# Antibody Fv designs against a Brevibacillus anti-sigma factor antagonist

Target, the anti-sigma factor antagonist from Brevibacillus: MTTDKFSIVQQETDKAIVLYFHGELDLEVAATLFRDQLEAVVSGTEKELILDLTELSYIDSTGIGILVSILKIRDAKKAPLTVRNIPPGVLKLLEITGIAKFLLQGVKGGA

Starting Fv, with heavy (HC) and light (LC) chains each numbered sequentially: VH: QVQLQQSGAELVRPGTSVKISCKASGYTFSSSYMGWVKQRPGHGLEWIGDIYPEDGSTNYNEKFKGKATLTADTSSSTAYMQLSSLTSEDSAVYFCATHQNLRSYWGQGTTLTVSS VL: DIQMTQSSSSFSVSLGDRTTITCKASEDVIALLAWFQQKPGNAPRLLISGGDILKTGVPSRFSGSGSGKDYTLSITSLQTEDVATYYCQQSSSASSTFGGGTKLEIK

Here is the predicted structure of the unmutated complex.
Amino acid sequence: MTTDKFSIVQQETDKAIVLYFHGELDLEVAATLFRDQLEAVVSGTEKELILDLTELSYIDSTGIGILVSILKIRDAKKAPLTVRNIPPGVLKLLEITGIAKFLLQGVKGGA
Amino acid sequence: QVQLQQSGAELVRPGTSVKISCKASGYTFSSSYMGWVKQRPGHGLEWIGDIYPEDGSTNYNEKFKGKATLTADTSSSTAYMQLSSLTSEDSAVYFCATHQNLRSYWGQGTTLTVSS
Amino acid sequence: DIQMTQSSSSFSVSLGDRTTITCKASEDVIALLAWFQQKPGNAPRLLISGGDILKTGVPSRFSGSGSGKDYTLSITSLQTEDVATYYCQQSSSASSTFGGGTKLEIK
């Protein structure tokens, strides 16, 4: 957990790793979170990676950059990525940047 | 595995409308944007717009608003583009395309010829 | 709309040479930039996604680089099968756009 205003809860099953995002993902959080905690999980698993955004209350351009980085890593390794439960306010912001078009389908793993 | 199969070539008169289809297979059609691209002979690629089939929401290049209408039928996994008030400027090859994350997949193209 | 400008409409190059094609965006496209190859009569083929991710089945002589507004496609040791038109595409806004295309020809 990086700050009082943001956390990620990780759960692992036989088939997936689920990352539950809580709170506000912004510059203050993103500067340390991705390098220190998130990149290893994102790049280190062949399982489906599920980003559950149910409790994500806020995201800015830096937070969107984190989502783009996750998408690029999963696409490069051809590992499955699913993004689910995007709150309407967050979705509107993602749609302005065009990233929603890539996140709604997720990344399919190699066959 | 992902395949986009477009309807055949069309020869039509000016002032009419045409509807081009794109049938999808090998992925979840309802939850992936379907885009449409125009290519005139000797010209580059122009993005027309896209549609999210699950809720029918669309994005259009401003140039094509009023010219193109995008729809989708999730029960048949088919996207459609209707072009209206056709002129010779609409003569082109039209592609449908989708993304699975950052990977794109394209239909084979549909040639439209508008002749007087 | 974000404008995408490719620096040349065509190049004549020799087999075995190194060639670069540039693409400049009017706004930062946050690495949501793709490169396509198109040969006559075919749909475009994706070469590079995310500005620098080489797609499976694309020869390693192709590479992408760049960030922000400025992106480059490089082809080392040009082969006859590389004769094609190359396009960049941005997807960082809801309204996507393509560059004007760059045609490579053999001298």
């Amino acid at each position: 957990m990086t700050t009082d205003k943001f956390s990620i809860v990780q759960q692992e099953t036989d088939k997936a790793i689920v990352l539950y995002f809580h709170g506000e993902l912004d510059l203050e959080v993103a500067a340390t979170l991705f390098r220190d905690q998130l990149e290893a999980v994102v790049s280190g698993t062949e399982k489906e990676l599920i980003l559950d955004l149910t409790e994500l209350s806020y995201i800015d351009s830096t937070g969107i950059g984190i989502l783009v980085s996750i998408l690029k890593i999963r696409d490069a390794k051809k590992a499955p990525l699913t993004v689910r439960n995007i709150p309407p306010g967050v979705l509107k912001l993602l749609e302005i940047t065009g990233i929603a078009k890539f996140l709604l389908q997720g990344v399919k793993g190699g066959a | 595995q992902v395949q986009l199969q477009q309807s055949g070539a069309e020869l039509v008169r000016p002032g009419t409308s045409v509807k081009i289809s794109c049938k999808a297979s090998g992925y979840t059609f309802s939850s992936s944007y379907m885009g449409w691209v125009k290519q005139r002979p000797g010209h580059g690629l122009e993005w027309i717009g896209d549609i999210y089939p699950e809720d029918g929401s669309t994005n259009y290049n401003e140039k094509f608003k009023g010219k193109a209408t995008l729809t989708a039928d999730t029960s048949s996994s088919t996207a459609y583009m209707q072009l209206s008030s056709l002129t010779s400027e609409d003569s082109a090859v039209y592609f449908c395309a989708t993304h699975q994350n950052l990977r794109s997949y394209w239909g084979q193209g549909t040639t439209l010829t508008v002749s007087s | 709309d974000i404008q995408m400008t490719q620096s040349s409409s065509s190049f004549s190059v020799s087999l075995g040479d190194r060639t670069t094609i540039t693409c400049k965006a009017s706004e930062d496209v946050i690495a949501l930039l793709a490169w396509f190859q198109q040969k006559p009569g075919n749909a475009p083929r994706l070469l590079i996604s995310g500005g620098d991710i080489l797609k499976t089945g694309v020869p390693s002589r192709f590479s992408g680089s760049g960030s922000g507004k400025d992106y480059t496609l490089s082809i080392t040791s040009l082969q006859t099968e590389d004769v094609a038109t190359y396009y960049c595409q941005q997807s960082s806004s809801a309204s996507s756009t393509f560059g004007g295309g760059t045609k490579l020809e053999i001298k």

Every structure and binding outcome here is a computed prediction, and nothing has been measured.

## Round 1: HC Asp59 and LC Tyr95

Aspartate goes in place of HC Asn59, which grazes target Lys101, and tyrosine in place of LC Ser95, which has no steady contact. The pair is far inferior to the starting template by the score. No reliable pose emerges, and the sparse original contacts do not explain why.

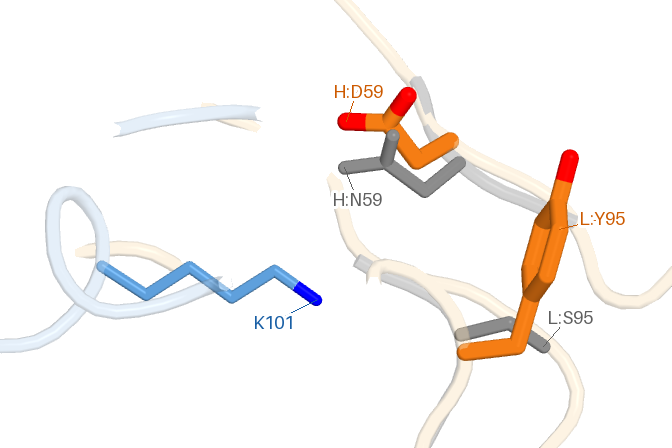
HC Asp59 and LC Tyr95 near target Lys101, overlaid on the template's pose, with old side chains gray, new ones orange and target residues blue. Each close-up shows one of several predicted models, with close polar atoms joined by dashes; the text follows the consensus of the predictions, so the two can differ.

## Round 2: HC Arg31 and HC Ile102

This round puts arginine in place of HC Ser31, which brushes target Leu104 and Gln105, and isoleucine in place of HC Leu102, which packs against target Leu71, Lys72, Asp75 and Phe102. The model finds binding much less likely and settles on no pose. Disturbing the well-packed leucine is a plausible cause, though the edits are confounded.

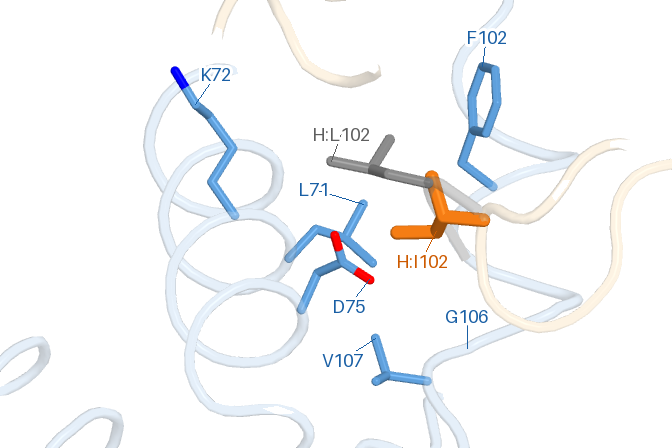
HC Ile102 with target Leu71, Lys72, Asp75 and Phe102.

## Round 3: LC Arg55 and LC Asp91

Arginine in place of LC Lys55 alters a salt-bridge partner of target Asp75, while aspartate in place of LC Ser91 alters a contact with target Phe102. Together they are expected to reduce affinity sharply, and the pose is uncertain. A carboxylate may be costly to bury against an aromatic ring, but the bulkier arginine could also contribute.

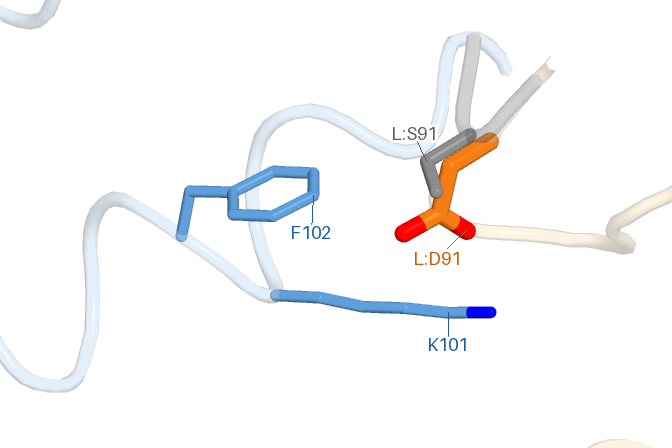
LC Asp91 near target Lys101 and Phe102, overlaid on the template's pose.

## Round 4: HC Gln101 and LC Gln55

HC Asn101, in CDR-H3, hydrogen-bonds to the backbone of target Gly106 and Val107, and LC Lys55 pairs with target Asp75. With glutamine in place of each, the design is superior by the score and becomes the template.

HC Gln101 now packs on target Leu71 and bonds to the backbone of target Leu81. LC Gln55 only skims target Asp75, and LC Thr56 loses its bond to target Lys78. The longer amide at HC 101 may reach a better site, though neither edit is tested alone.

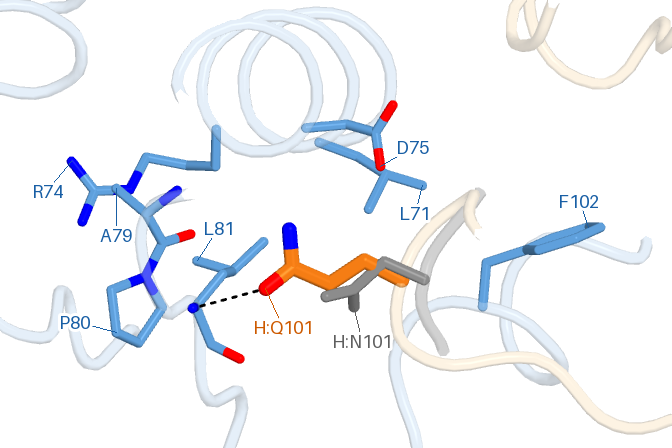
HC Gln101 with target Leu71, Arg74, Asp75 and Leu81.

## Round 5: LC Asn52

The single edit is asparagine in place of LC Asp52, which forms a salt bridge with target Lys72. Binding becomes far less likely, by the model, with no dependable pose. Asparagine keeps nearly the same shape, so the negative charge is probably what matters.

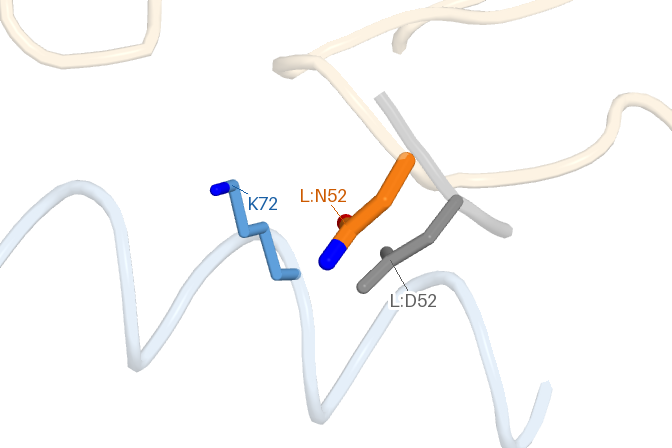
LC Asn52 with target Lys72.

## Round 6: HC Ile102

Isoleucine in place of HC Leu102 is now tried alone. The leucine packs on target Leu71, Lys72, Asp75 and Phe102, and its backbone bonds to that aspartate. The edit is expected to reduce affinity.

Isoleucine touches the same four residues but loses the backbone bond. HC Gln101 also loses its bond to target Leu81, while HC Arg103 gains packing on target Asp75. Branching close to the backbone may shift the loop.

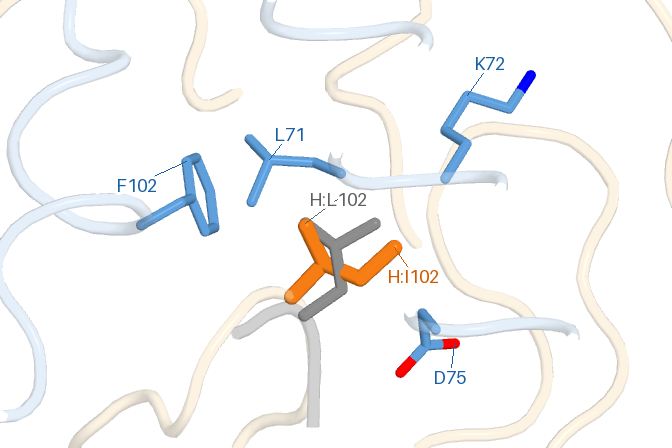
HC Ile102 among target Leu71, Lys72, Asp75 and Phe102.

## Round 7: LC Gln32 and LC Val95

Glutamine goes in place of LC Leu32, which rests on target Ile99 and Phe102, and valine in place of LC Ser95, now grazing target Lys101. By the score the result is greatly inferior, and it lacks a credible pose. A polar amide probably suits this hydrophobic patch poorly, although valine may share the blame.

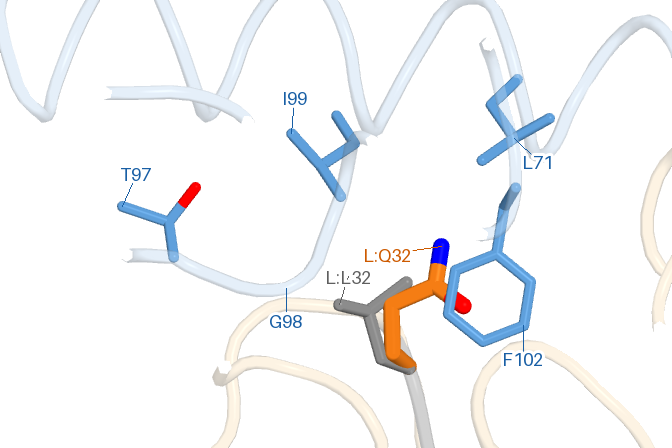
LC Gln32 near target Leu71, Ile99 and Phe102, overlaid on the template's pose.

## Round 8: LC Asp31

This round tries aspartate in place of LC Ala31, a CDR-L1 residue lying against target Lys72. The edit is expected to enhance affinity and is carried into the template.

Aspartate keeps the packing and adds a salt bridge to that lysine, and LC Thr56 regains its bond to target Lys78. A second carboxylate beside the lysine, joining LC Asp52, is the likely benefit.

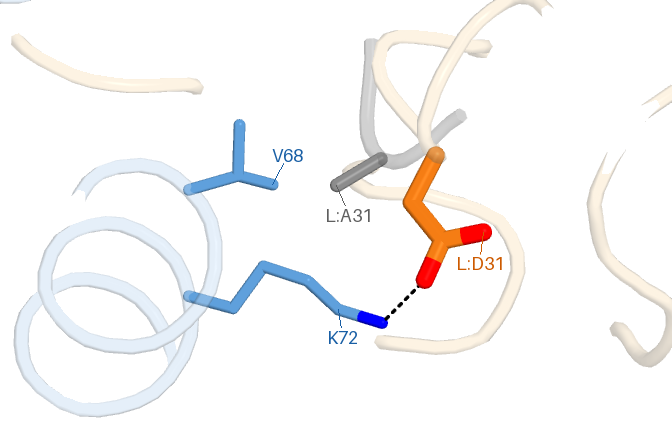
LC Asp31 with target Val68 and Lys72.

## Round 9: HC Gly50 and LC Gly94

Glycine goes in place of both HC Asp50, which salt-bridges target Lys101, and LC Ala94, whose backbone bonds to the same lysine. The variant is much less likely to bind, by the model, and has no settled pose. Removing the lysine's counter-charge could account for this, and glycine may also loosen CDR-L3.

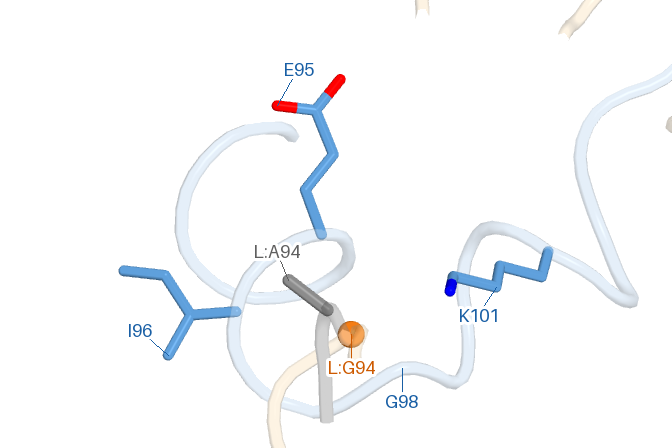
LC Gly94 near target Ile96, Gly98 and Lys101, overlaid on the template's pose.

## Round 10: HC Tyr32 and LC Lys31

The edits are tyrosine in place of HC Ser32, which makes no lasting contact, and lysine in place of LC Asp31, a partner of target Lys72. A large reduction in affinity is expected, and no pose is trustworthy. The charge reversal probably repels the target lysine, while the tyrosine's share is unknown.

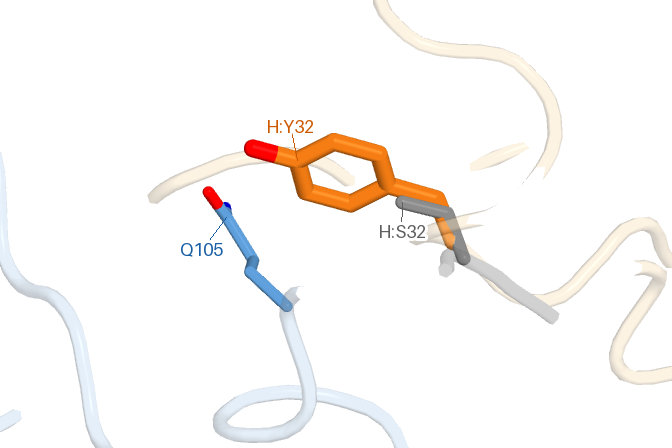
HC Tyr32 near target Gln105, overlaid on the template's pose.

## Round 11: HC Phe52 and LC Phe92

Phenylalanine goes in place of HC Tyr52, which packs on target Leu104 and Lys108, and in place of LC Ser92, which brushes target Ile96, Thr97 and Gly98. This design is inferior by the score.

LC Phe92 packs on target Thr97 and makes a backbone bond with target Gly98, but HC Phe52 loses target Leu104. HC Gln101 leaves target Leu71, and HC Leu102 loses its backbone bond. The local gains may come at the expense of CDR-H3's fit.

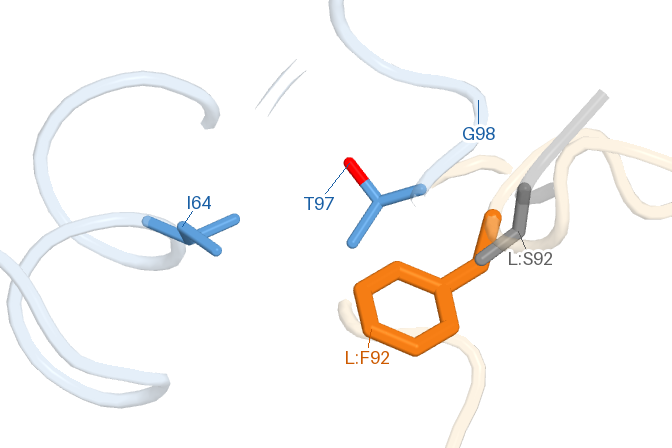
LC Phe92 with target Ile64, Thr97 and Gly98.

## Round 12: HC Asp31

Here aspartate stands in place of HC Ser31, which lightly touches target Leu104, Gln105 and Gly106. Expected affinity is about unchanged, and the template stays. Aspartate packs on target Gly106 but finds no charged partner, which may be why it adds little.

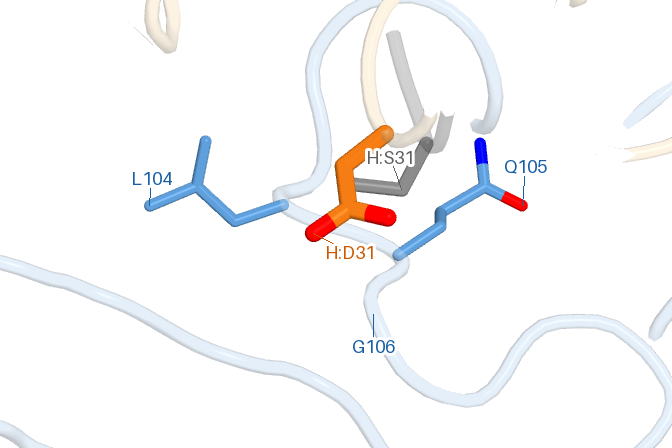
HC Asp31 with target Leu104, Gln105 and Gly106.

## Round 13: HC Arg31

Arginine in place of HC Ser31 brings the opposite charge to the same light contacts. By the score it is level with the template, which is retained. Arginine bonds to the backbone of target Gly106, yet tolerance of either charge suggests a peripheral position. It also makes arginine alone an unlikely explanation for round 2, though that template differed.

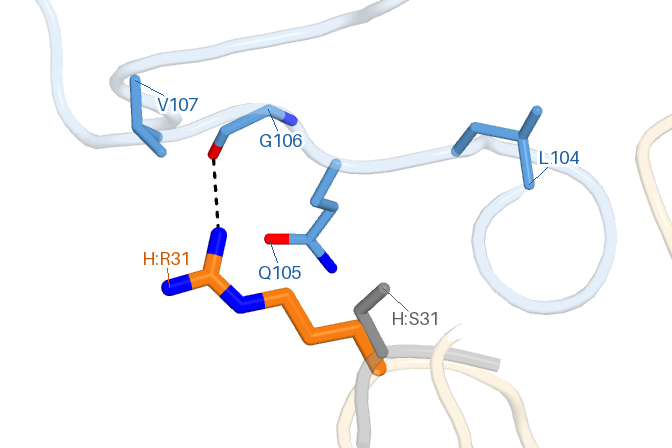
HC Arg31 with target Leu104, Gln105, Gly106 and Val107.

## Round 14: HC Val102 and LC Ile32

Valine goes in place of HC Leu102, still against target Leu71, Lys72, Asp75 and Phe102, and isoleucine in place of LC Leu32, against target Val68, Ile99 and Phe102. The model rates binding far less likely and cannot place the Fv reliably. Both replacements are hydrophobic but beta-branched, suggesting that shape matters at one or both sites.

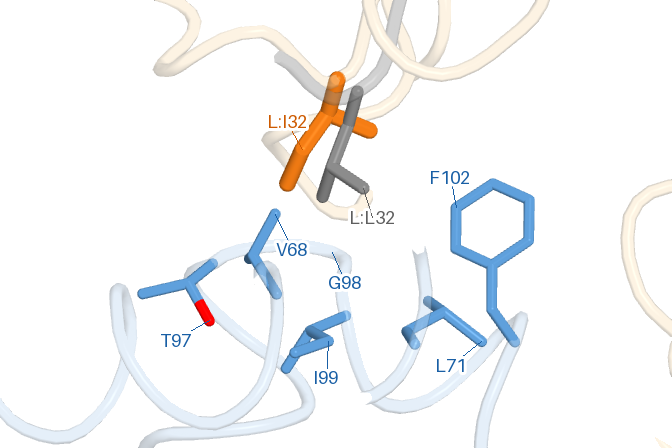
LC Ile32 near target Val68, Ile99 and Phe102, overlaid on the template's pose.

## Round 15: LC Gly31 and LC Val92

Glycine in place of LC Asp31, which pairs with target Lys72, comes with valine in place of LC Ser92, which skims target Ile96 to Gly98. The combination is expected to reduce affinity greatly.

Glycine hardly reaches the lysine. Valine makes a backbone bond with target Gly98, and HC His99 and HC Gln101 gain backbone bonds to target Gln105. These apparently cannot offset the lost packing and salt bridge, though valine may carry its own cost.

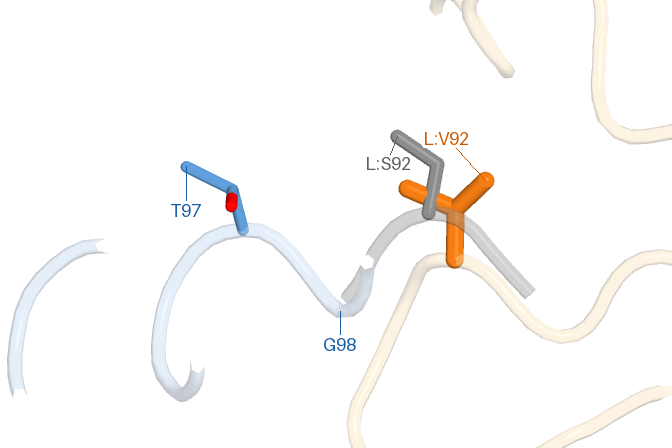
LC Val92 with target Thr97 and Gly98.

## Round 16: HC Phe52 and LC Leu50

Phenylalanine in place of HC Tyr52, which lies on target Leu104 and Lys108, is joined by leucine in place of LC Gly50, whose backbone bonds to target Lys72. The design is far inferior by the score.

Both positions keep their contacts, and leucine adds packing on the lysine. LC Ile30 gains target Ile64, and LC Ala94 a backbone bond with target Ile96. However, HC Gln101 loses target Leu71, and HC Leu102 loses both target Lys72 and its backbone bond. Leucine may crowd CDR-H3, but round 11 shows similar losses, so the shared phenylalanine is also suspect.

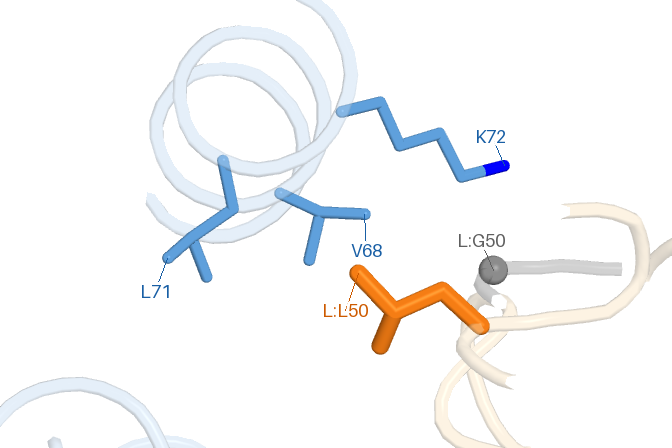
LC Leu50 with target Val68, Leu71 and Lys72.

## Round 17: HC Val50

Valine in place of HC Asp50 changes the residue that salt-bridges target Lys101. The model judges binding much less likely and offers no firm pose. Together with round 9, this suggests that the lysine needs its acidic partner.

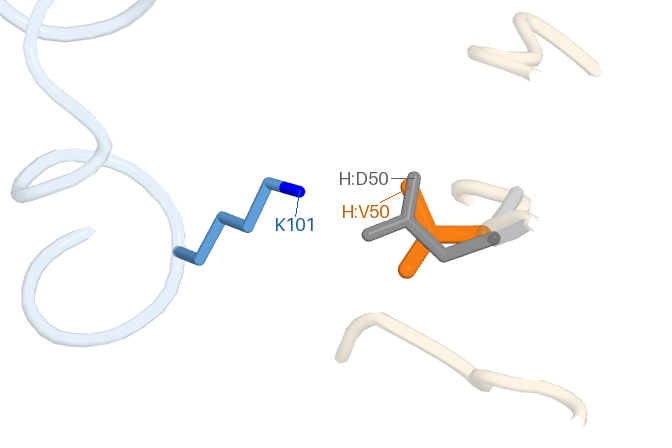
HC Val50 near target Lys101, overlaid on the template's pose.

## The best design and what the predictions favor

The best design is the round 8 template, carrying HC Gln101, LC Gln55 and LC Asp31. It is far superior to the start by the score, and its interface is confidently predicted.

Final sequence: VH: QVQLQQSGAELVRPGTSVKISCKASGYTFSSSYMGWVKQRPGHGLEWIGDIYPEDGSTNYNEKFKGKATLTADTSSSTAYMQLSSLTSEDSAVYFCATHQQLRSYWGQGTTLTVSS VL: DIQMTQSSSSFSVSLGDRTTITCKASEDVIDLLAWFQQKPGNAPRLLISGGDILQTGVPSRFSGSGSGKDYTLSITSLQTEDVATYYCQQSSSASSTFGGGTKLEIK

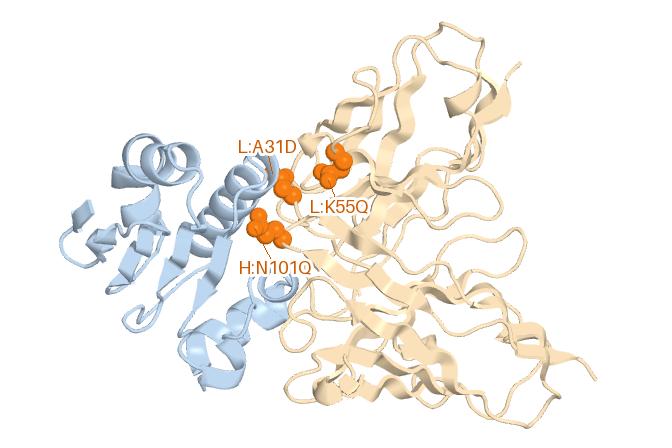
The whole final complex, with the target pale blue, the binder pale orange and side chains that differ from the start as orange spheres.

The predictions favor acidic partners for two target lysines: LC Asp31 and LC Asp52 for Lys72, and HC Asp50 for Lys101. Single edits support all three. The final model also pairs HC Asp55 with target Lys108 and HC Arg103 with target Asp75, though neither is tested.

At the hydrophobic patch around target Leu71, Ile99 and Phe102, they favor leucine at HC 102 and, on paired evidence only, at LC 32. Glutamine at HC 101 reaches target Leu71 and Leu81 and bonds to the backbone of target Ala79 and Leu81, but shares its credit with LC Gln55. HC 31 tolerates either charge without benefit.

Paired edits also counsel keeping HC Tyr52 and small residues at LC 50, 91 and 92. Above all, the predictions argue against removing the acids at target Lys72 and Lys101, putting a beta-branched residue at HC 102, or gaining contacts elsewhere at the cost of CDR-H3's fit.